Single changes to a minibinder against a DUF218 domain-containing protein

Target, a DUF218 domain-containing protein from Candidatus Taylorbacteria (possibly one domain of it): MHALVFGYGQWPSGWIDWQTQDRCRKAAILYRRSEIEKIYLTVWVSKNGVAMADAMREFMISHGVKEPDIIVDKRGQNTAGEMDVFLSLVPPSRKVVFISTWYHIPRICWLALWRVPLSRFSVAMAWKRAHFKADVLVEFAKLANAILRPKKSAKVLSQSPAC

Starting binder, 86 residues: DKMKEKAKEFAEYLKKNPDPDAKALAKVIEEMVEQYDELKEATDNESEAEEALYDSMKAFLDFLRRKRPGDADVEEYIEKFDKLFK

In silico complex, binder last:
Amino acid sequence: MHALVFGYGQWPSGWIDWQTQDRCRKAAILYRRSEIEKIYLTVWVSKNGVAMADAMREFMISHGVKEPDIIVDKRGQNTAGEMDVFLSLVPPSRKVVFISTWYHIPRICWLALWRVPLSRFSVAMAWKRAHFKADVLVEFAKLANAILRPKKSAKVLSQSPAC
Amino acid sequence: DKMKEKAKEFAEYLKKNPDPDAKALAKVIEEMVEQYDELKEATDNESEAEEALYDSMKAFLDFLRRKRPGDADVEEYIEKFDKLFK
């Protein structure tokens, strides 16, 4: 399978935060188990001159992922955009896995159902006991908005920036 | 908490160094320490939180080694890290 790892945040220094590290660690585990063969990082965010995707790549290399098996294409400005860039890079018949934190998964599944057959994708979760209450509330609001505004759930590949 | 205190000690060691990369790593470790209690609560597992802190510092050192291959100063930072955490 080919995997997309969604970014979360960076510390003021520009290094990736605990949640982003944990998502990357999950991907590295699946890679070392030969469950995934290529990892994609499509997040556009940077802080303090450090691109989140570049720091995520360095973290996974340190955890045993070979550099050629990490594909970086920093055009994704939100969850839907990250997914659209990823799907544009992966062969149409290739099975895919979306890797993120548990509270993000419902919205990932909703967005994926607009783009690919249910038989083509799976999800993998990091941190079963995340206690970041603000993140959970924000994800419920974003999920409700995505359901109530189907145009925001639709493909955004040709418009890499935006919302 | 011995892992957290060792991380603070390593950050103080790096902070005294004029090398901008040592200072950058020190800043990152200070951020890790600042967020460490939240990490312990979120994992509900002290051993996992300690492993995450260790792995995160090691990942940055591995990045420095790739950025500055063969650099004696970077190898000295790694040696100090290994003494403190092994």
């Amino acid at each position: 399978m080919h995997a997309l790892v969604f970014g979360y945040g960076q510390w003021p220094s520009g290094w990736i935060d605990w949640q982003t590290q944990d998502r990357c660690r999950k991907a590295a585990i699946l890679y070392r188990r030969s469950e995934i063969e290529k990892i994609y990082l499509t997040v556009w965010v940077s802080k303090n001159g450090v691109a989140m995707a570049d720091a995520m790549r360095e973290f996974m290399i340190s955890h045993g992922v070979k550099e050629p098996d990490i594909i970086v294409d920093k055009r994704g400005q939100n969850t839907a955009g990250e997914m659209d860039v990823f799907l544009s890079l992966v062969p149409p018949s290739r099975k895919v896995v979306f890797i993120s934190t548990w509270y993000h998964i419902p919205r990932i599944c909703w967005l994926a159902l607009w783009r690919v057959p249910l038989s083509r994708f799976s999800v993998a979760m990091a941190w079963k006991r995340a206690h970041f209450k603000a993140d959970v509330l924000v994800e419920f609001a974003k999920l409700a908005n995505a359901i109530l505004r189907p145009k925001k759930s639709a493909k955004v590949l040709s418009q890499s920036p935006a919302c | 908490d011995k892992m957290k205190e060792k991380a603070k000690e390593f950050a103080e060691y790096l902070k005294k160094n004029p090398d901008p990369d040592a200072k950058a790593l020190a800043k990152v470790i200070e951020e890790m320490v600042e967020q460490y209690d939240e990490l312990k609560e979120a994992t509900d597992n002290e051993s996992e939180a300690e492993e995450a802190l260790y792995d995160s510092m090691k990942a940055f050192l591995d990045f420095l080694r790739r950025k500055r291959p063969g650099d004696a100063d970077v190898e000295e930072y790694i040696e100090k890290f290994d003494k403190l955490f092994k």

The site on the target combined an aromatic stretch (W11, S13, W15, W18), a largely polar helical surface (Q21, D22, R25, E58, F59, S62, H63) and a loop bearing W127, R129 and F132. The binder faced it with helices 2 and 3. All structures and binding effects were computed, not measured. Each mutant carried one change to the binder and was compared with the working design, the best found up to that point.

With Y36F, the binder's predicted engagement with the target was severely impaired. Y36, in helix 2, had only grazed target W18, yet removing its hydroxyl left the mutant without a reliable placement on the target. So marginal a contact did not explain the loss.

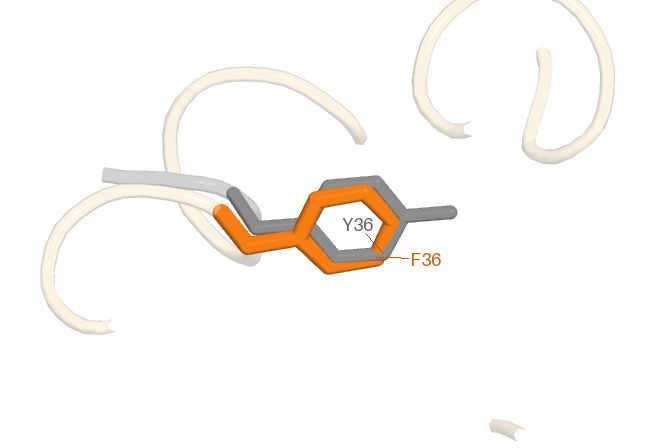
Y36F, with no target residue near enough to draw; in all close-ups the old side chain is gray, the new one orange and target residues blue. Each close-up shows one of several predicted models, with close polar atoms joined by dashes; a bond that most other predictions lack is treated as absent in the text.

Next came T43V, which raised the predicted affinity. T43, at the end of helix 2, had made no lasting contact, whereas valine rested against target W127. Replacing a hydroxyl with a methyl plausibly suited the tryptophan ring. Binder A59 and R66 also gained hydrogen bonds to target S62. This mutant became the working design.

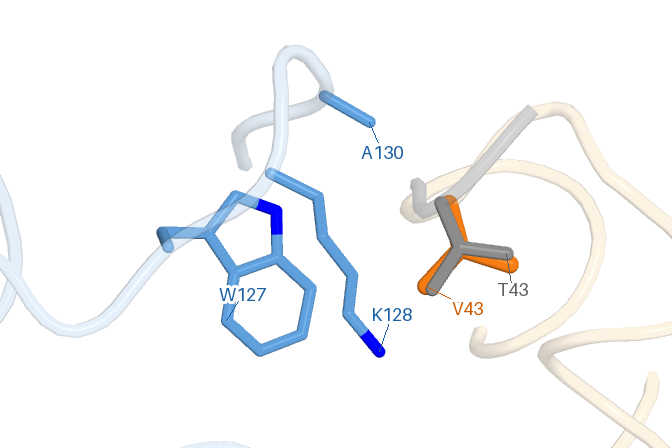
T43V beside target W127, K128 and A130.

In modelled binding, E31M made the binder far inferior to the working design. E31, in helix 2, had lain against target W11 and S13 and hydrogen-bonded to S13, including its backbone. The mutant could not be placed with confidence, probably because methionine offered similar length but no carboxylate to accept those bonds.

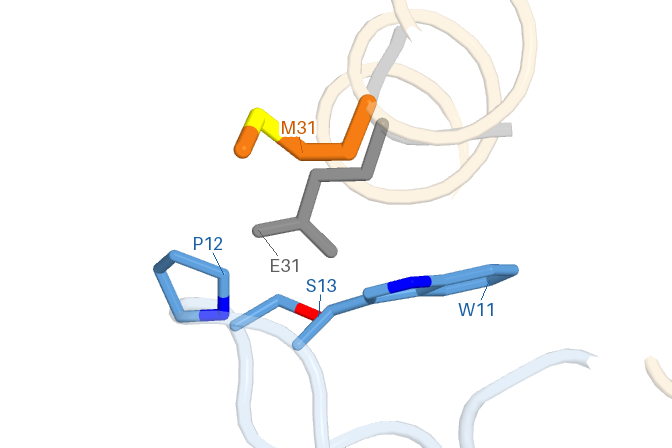
E31M with target W11, P12 and S13.

When the binder took on R66G, its computed engagement fell sharply. R66, in helix 3, had formed a salt bridge with target E58, hydrogen-bonded to the E58 backbone and to S62, and leaned on I61. Glycine could supply none of these side-chain interactions and tends to loosen helices. No dependable binding arrangement emerged.

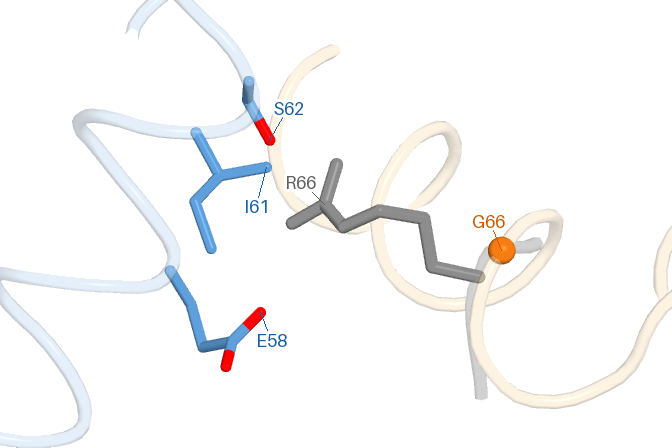
R66G with target E58, I61 and S62.

For S56I, predicted affinity dropped far below that of the working design. The small serine in helix 3 had sat against target W18 and hydrogen-bonded to Q21. Isoleucine left the binder's placement uncertain, perhaps because its branched side chain both crowded this spot and gave up the hydrogen bond.

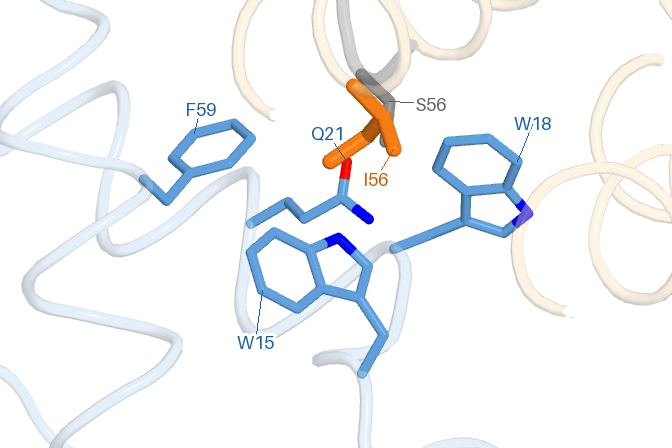
S56I among target W15, W18, Q21 and F59.

F63L made the binder a much poorer partner in the prediction. The ring of F63, in helix 3, had rested on target E58, while leucine found no consistent contact. The binder shifted on the target, and its A59 and R66 lost their hydrogen bonds to target S62. The broad, flat ring may have seated the helix in a way that leucine could not.

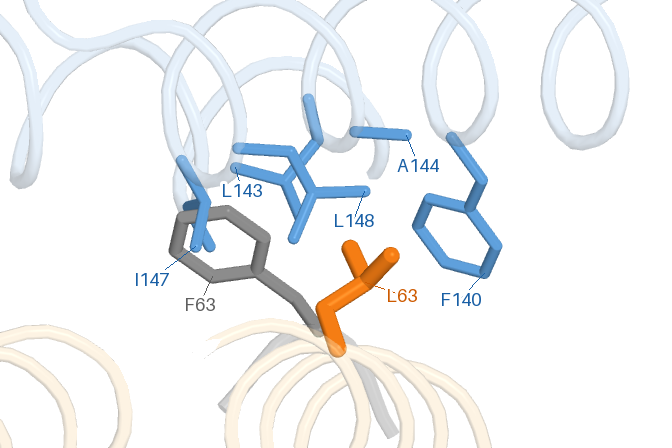
F63L with target F140, L143, A144, I147 and L148.

With Y36N, the expected engagement was heavily impaired. The tyrosine's faint touch on target W18 gave way to a complex that could not be modelled reliably. Since neither a bare ring nor a small polar group had replaced it successfully, the whole tyrosine may have supported the binder's own structure, though the interface contacts could not establish this.

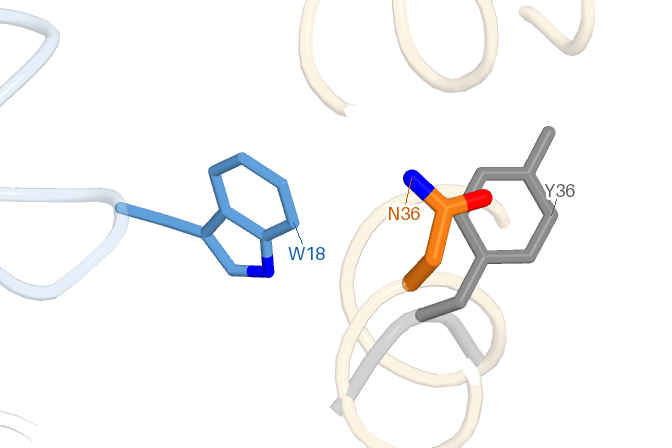
Y36N near target W18.

V28M greatly lowered the computed affinity. Methionine at this helix 2 position still met target W15, as valine had, but the surroundings changed. Binder Q35 gained a hydrogen bond to target W11 and lost its backbone bond to W18, binder S56 left W18, and binder A59 lost its bond to target S62. The longer side chain seemed to preserve its own contact at the expense of the wider fit.

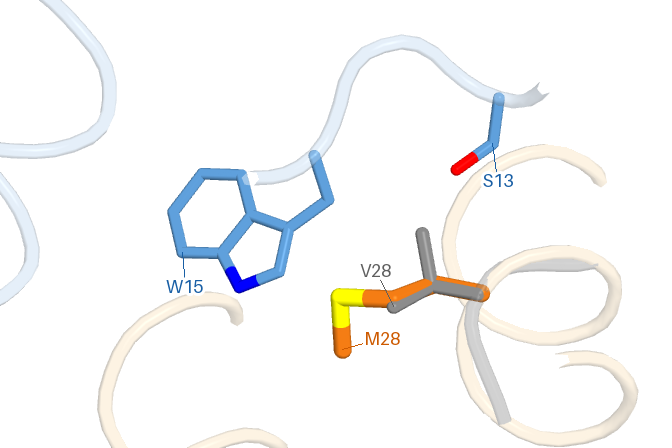
V28M beside target S13 and W15.

As a predicted binder, the D55Y mutant was far inferior to the working design. D55, in helix 3, had formed a salt bridge with target R25 and both touched and hydrogen-bonded to target H63. Tyrosine removed the charge and added bulk, either of which might explain why no trustworthy placement was found.

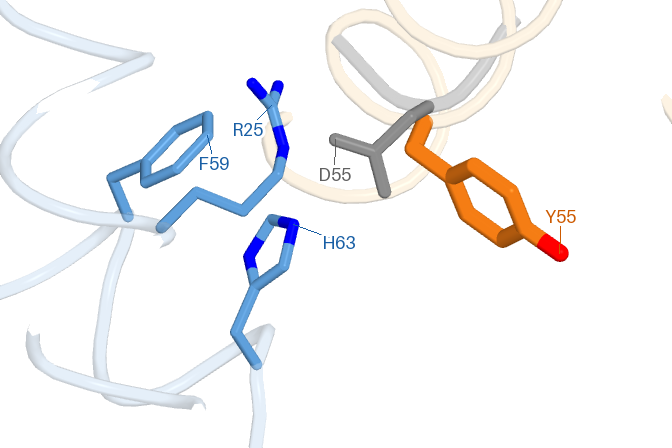
D55Y with target R25, F59 and H63.

Once the binder took on A52R, its modelled engagement was enhanced. Alanine, in helix 3, had just brushed target W18. Arginine reached target D22 to form a salt bridge and lay along target R25, while the backbone of binder A42 gained a hydrogen bond to target H131. The added interactions apparently outweighed the nearby positive charge of R25. The working design now carried T43V and A52R.

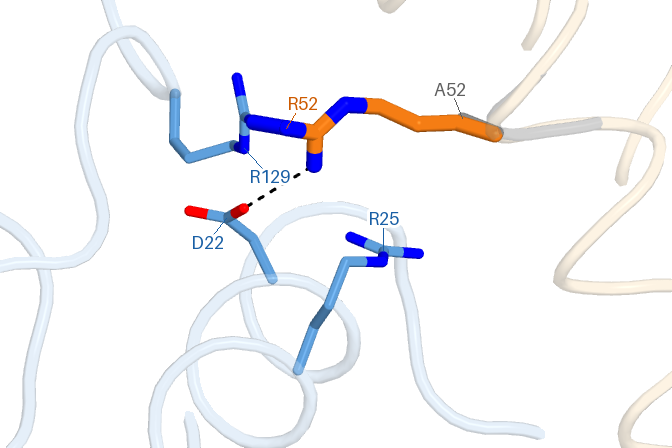
A52R with target D22, R25 and R129.

R66H lowered the predicted affinity. Arginine's salt bridge with target E58 and its packing against I61 dwindled to glancing contacts with target E58, I61 and E67. Binder L39, V43 and R52 gained contact with target W127, but A42 lost its bond to H131. Histidine is shorter and mostly uncharged, so this result and R66G both suggested a need for a long, positive side chain.

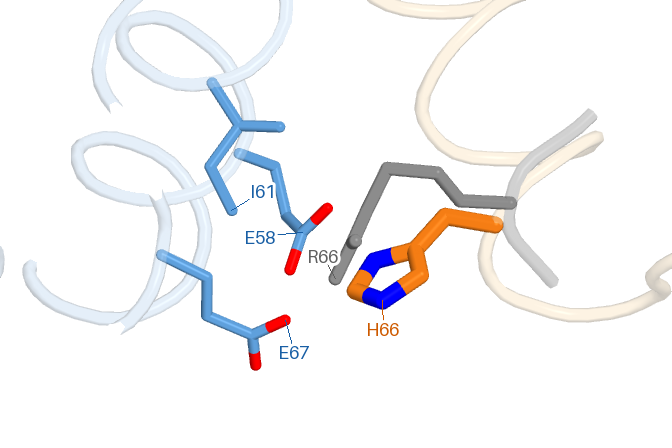
R66H with target E58, I61 and E67.

In computed binding, E38Q left the binder on par with the working design. Glutamate and glutamine at this helix 2 position both lay against target F132, suggesting that shape mattered more here than charge. The bond from binder A42 to target H131 disappeared without evident cost. The change was not kept.

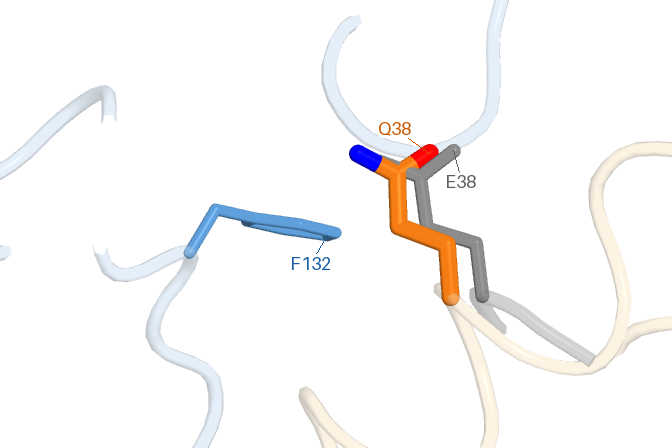
E38Q beside target F132.

With E31D, the predicted engagement improved. Aspartate retained the hydrogen bonds to target S13 and the contact with W11, although it no longer pressed against S13. Binder L39 gained contact with target W127, and binder A42 exchanged its bond to H131 for contact with F132. Unlike methionine, aspartate preserved the carboxylate, and its shorter reach may have let helix 2 settle more favorably. E31D joined the working design.

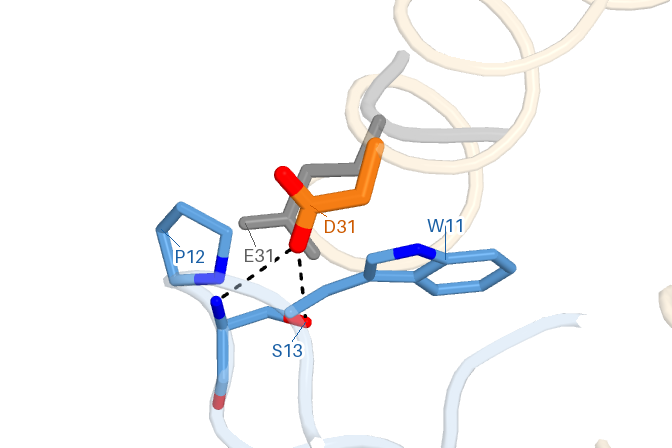
E31D with target W11, P12 and S13.

V28E brought the expected affinity down steeply. Valine had supplied a nonpolar surface for target W15, whereas the glutamate mutant had no well-defined position on the target. Burying a charge beside that ring was probably costly. Because uncharged methionine had also fared badly, valine's compact shape seemed important too.

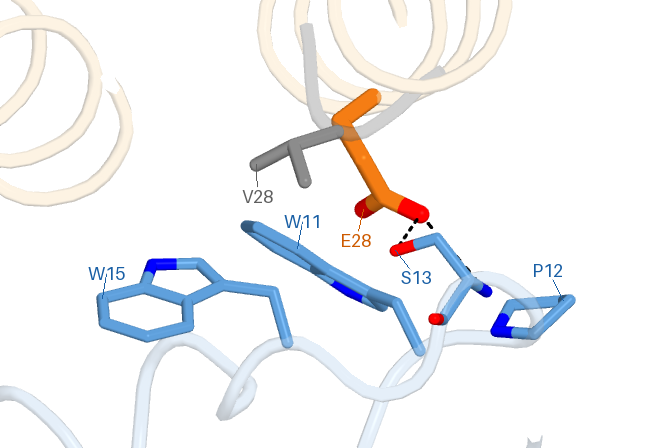
V28E with target W11, P12, S13 and W15.

R52Y produced a binder predicted to be about equal to the working design. Arginine had paired with target D22 and touched W127, while sitting near the like charge of R25. Tyrosine hydrogen-bonded to D22 and lay against all three residues. Losing the salt bridge may have been balanced by broader packing and relief of repulsion. Arginine was retained.

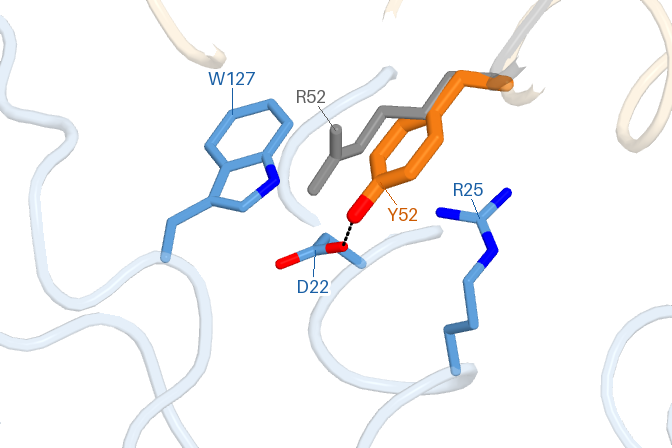
R52Y with target D22, R25 and W127.

When the binder took on E48F, its computed engagement was roughly preserved. E48, in helix 3, had formed a salt bridge with target R129, whereas phenylalanine only skimmed target W127. Binder R52 gained contact with target R25 and binder S56 a hydrogen bond to it, while L39 lost W127. The salt bridge was apparently dispensable, or was offset by these adjustments. The change was not carried forward.

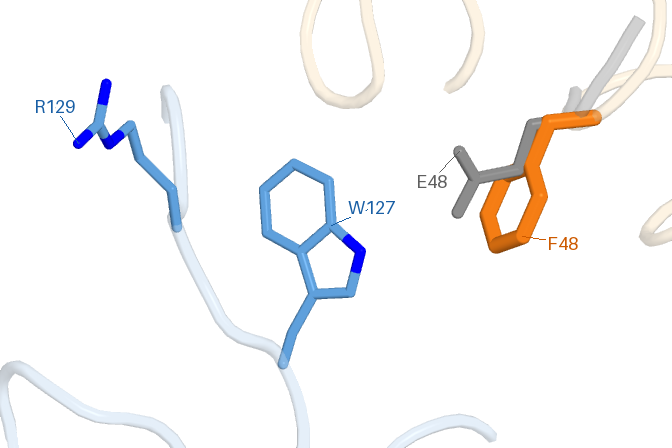
E48F near target W127 and R129.

The best design overall combined T43V, A52R and E31D. It had a confidently modelled interface and was predicted to bind far better than the starting binder.

Final sequence: DKMKEKAKEFAEYLKKNPDPDAKALAKVIEDMVEQYDELKEAVDNESEAEERLYDSMKAFLDFLRRKRPGDADVEEYIEKFDKLFK

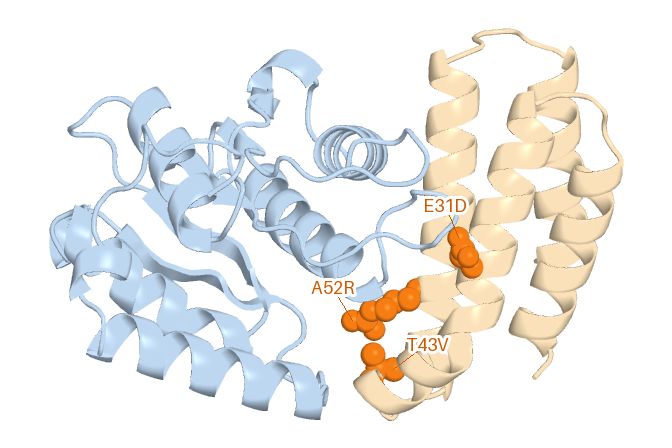
The whole final complex, with the target pale blue, the binder pale orange and the side chains that differ from the start as orange spheres.

Along helix 2, the predictions favored a compact nonpolar residue at binder position 28 against target W15, and a carboxylate at 31 for target S13, with aspartate ahead of glutamate. Binder M32, Q35, L39 and A42, with F60 in helix 3, covered more of the target's aromatic surface but were never varied. Tyrosine was preferred at 36 and valine at 43, although neither made a steady target contact in the final model, so their contributions may have been indirect.

Along helix 3, the predictions favored a large side chain at binder position 52 able to bond with target D22, either arginine or tyrosine. They also favored aspartate at 55 for target R25 and H63, a small polar serine at 56 for target Q21, an aromatic ring at 63 against target E58, and arginine at 66 to pair with that same glutamate. Binder positions 38 and 48 each tolerated the one uncharged replacement tried. The changes to avoid, by these predictions, were added length or charge at 28, bulky replacements at 55 and 56, trimming the aromatic side chains at 36 and 63, and removing the charged groups at 31, 55 and 66.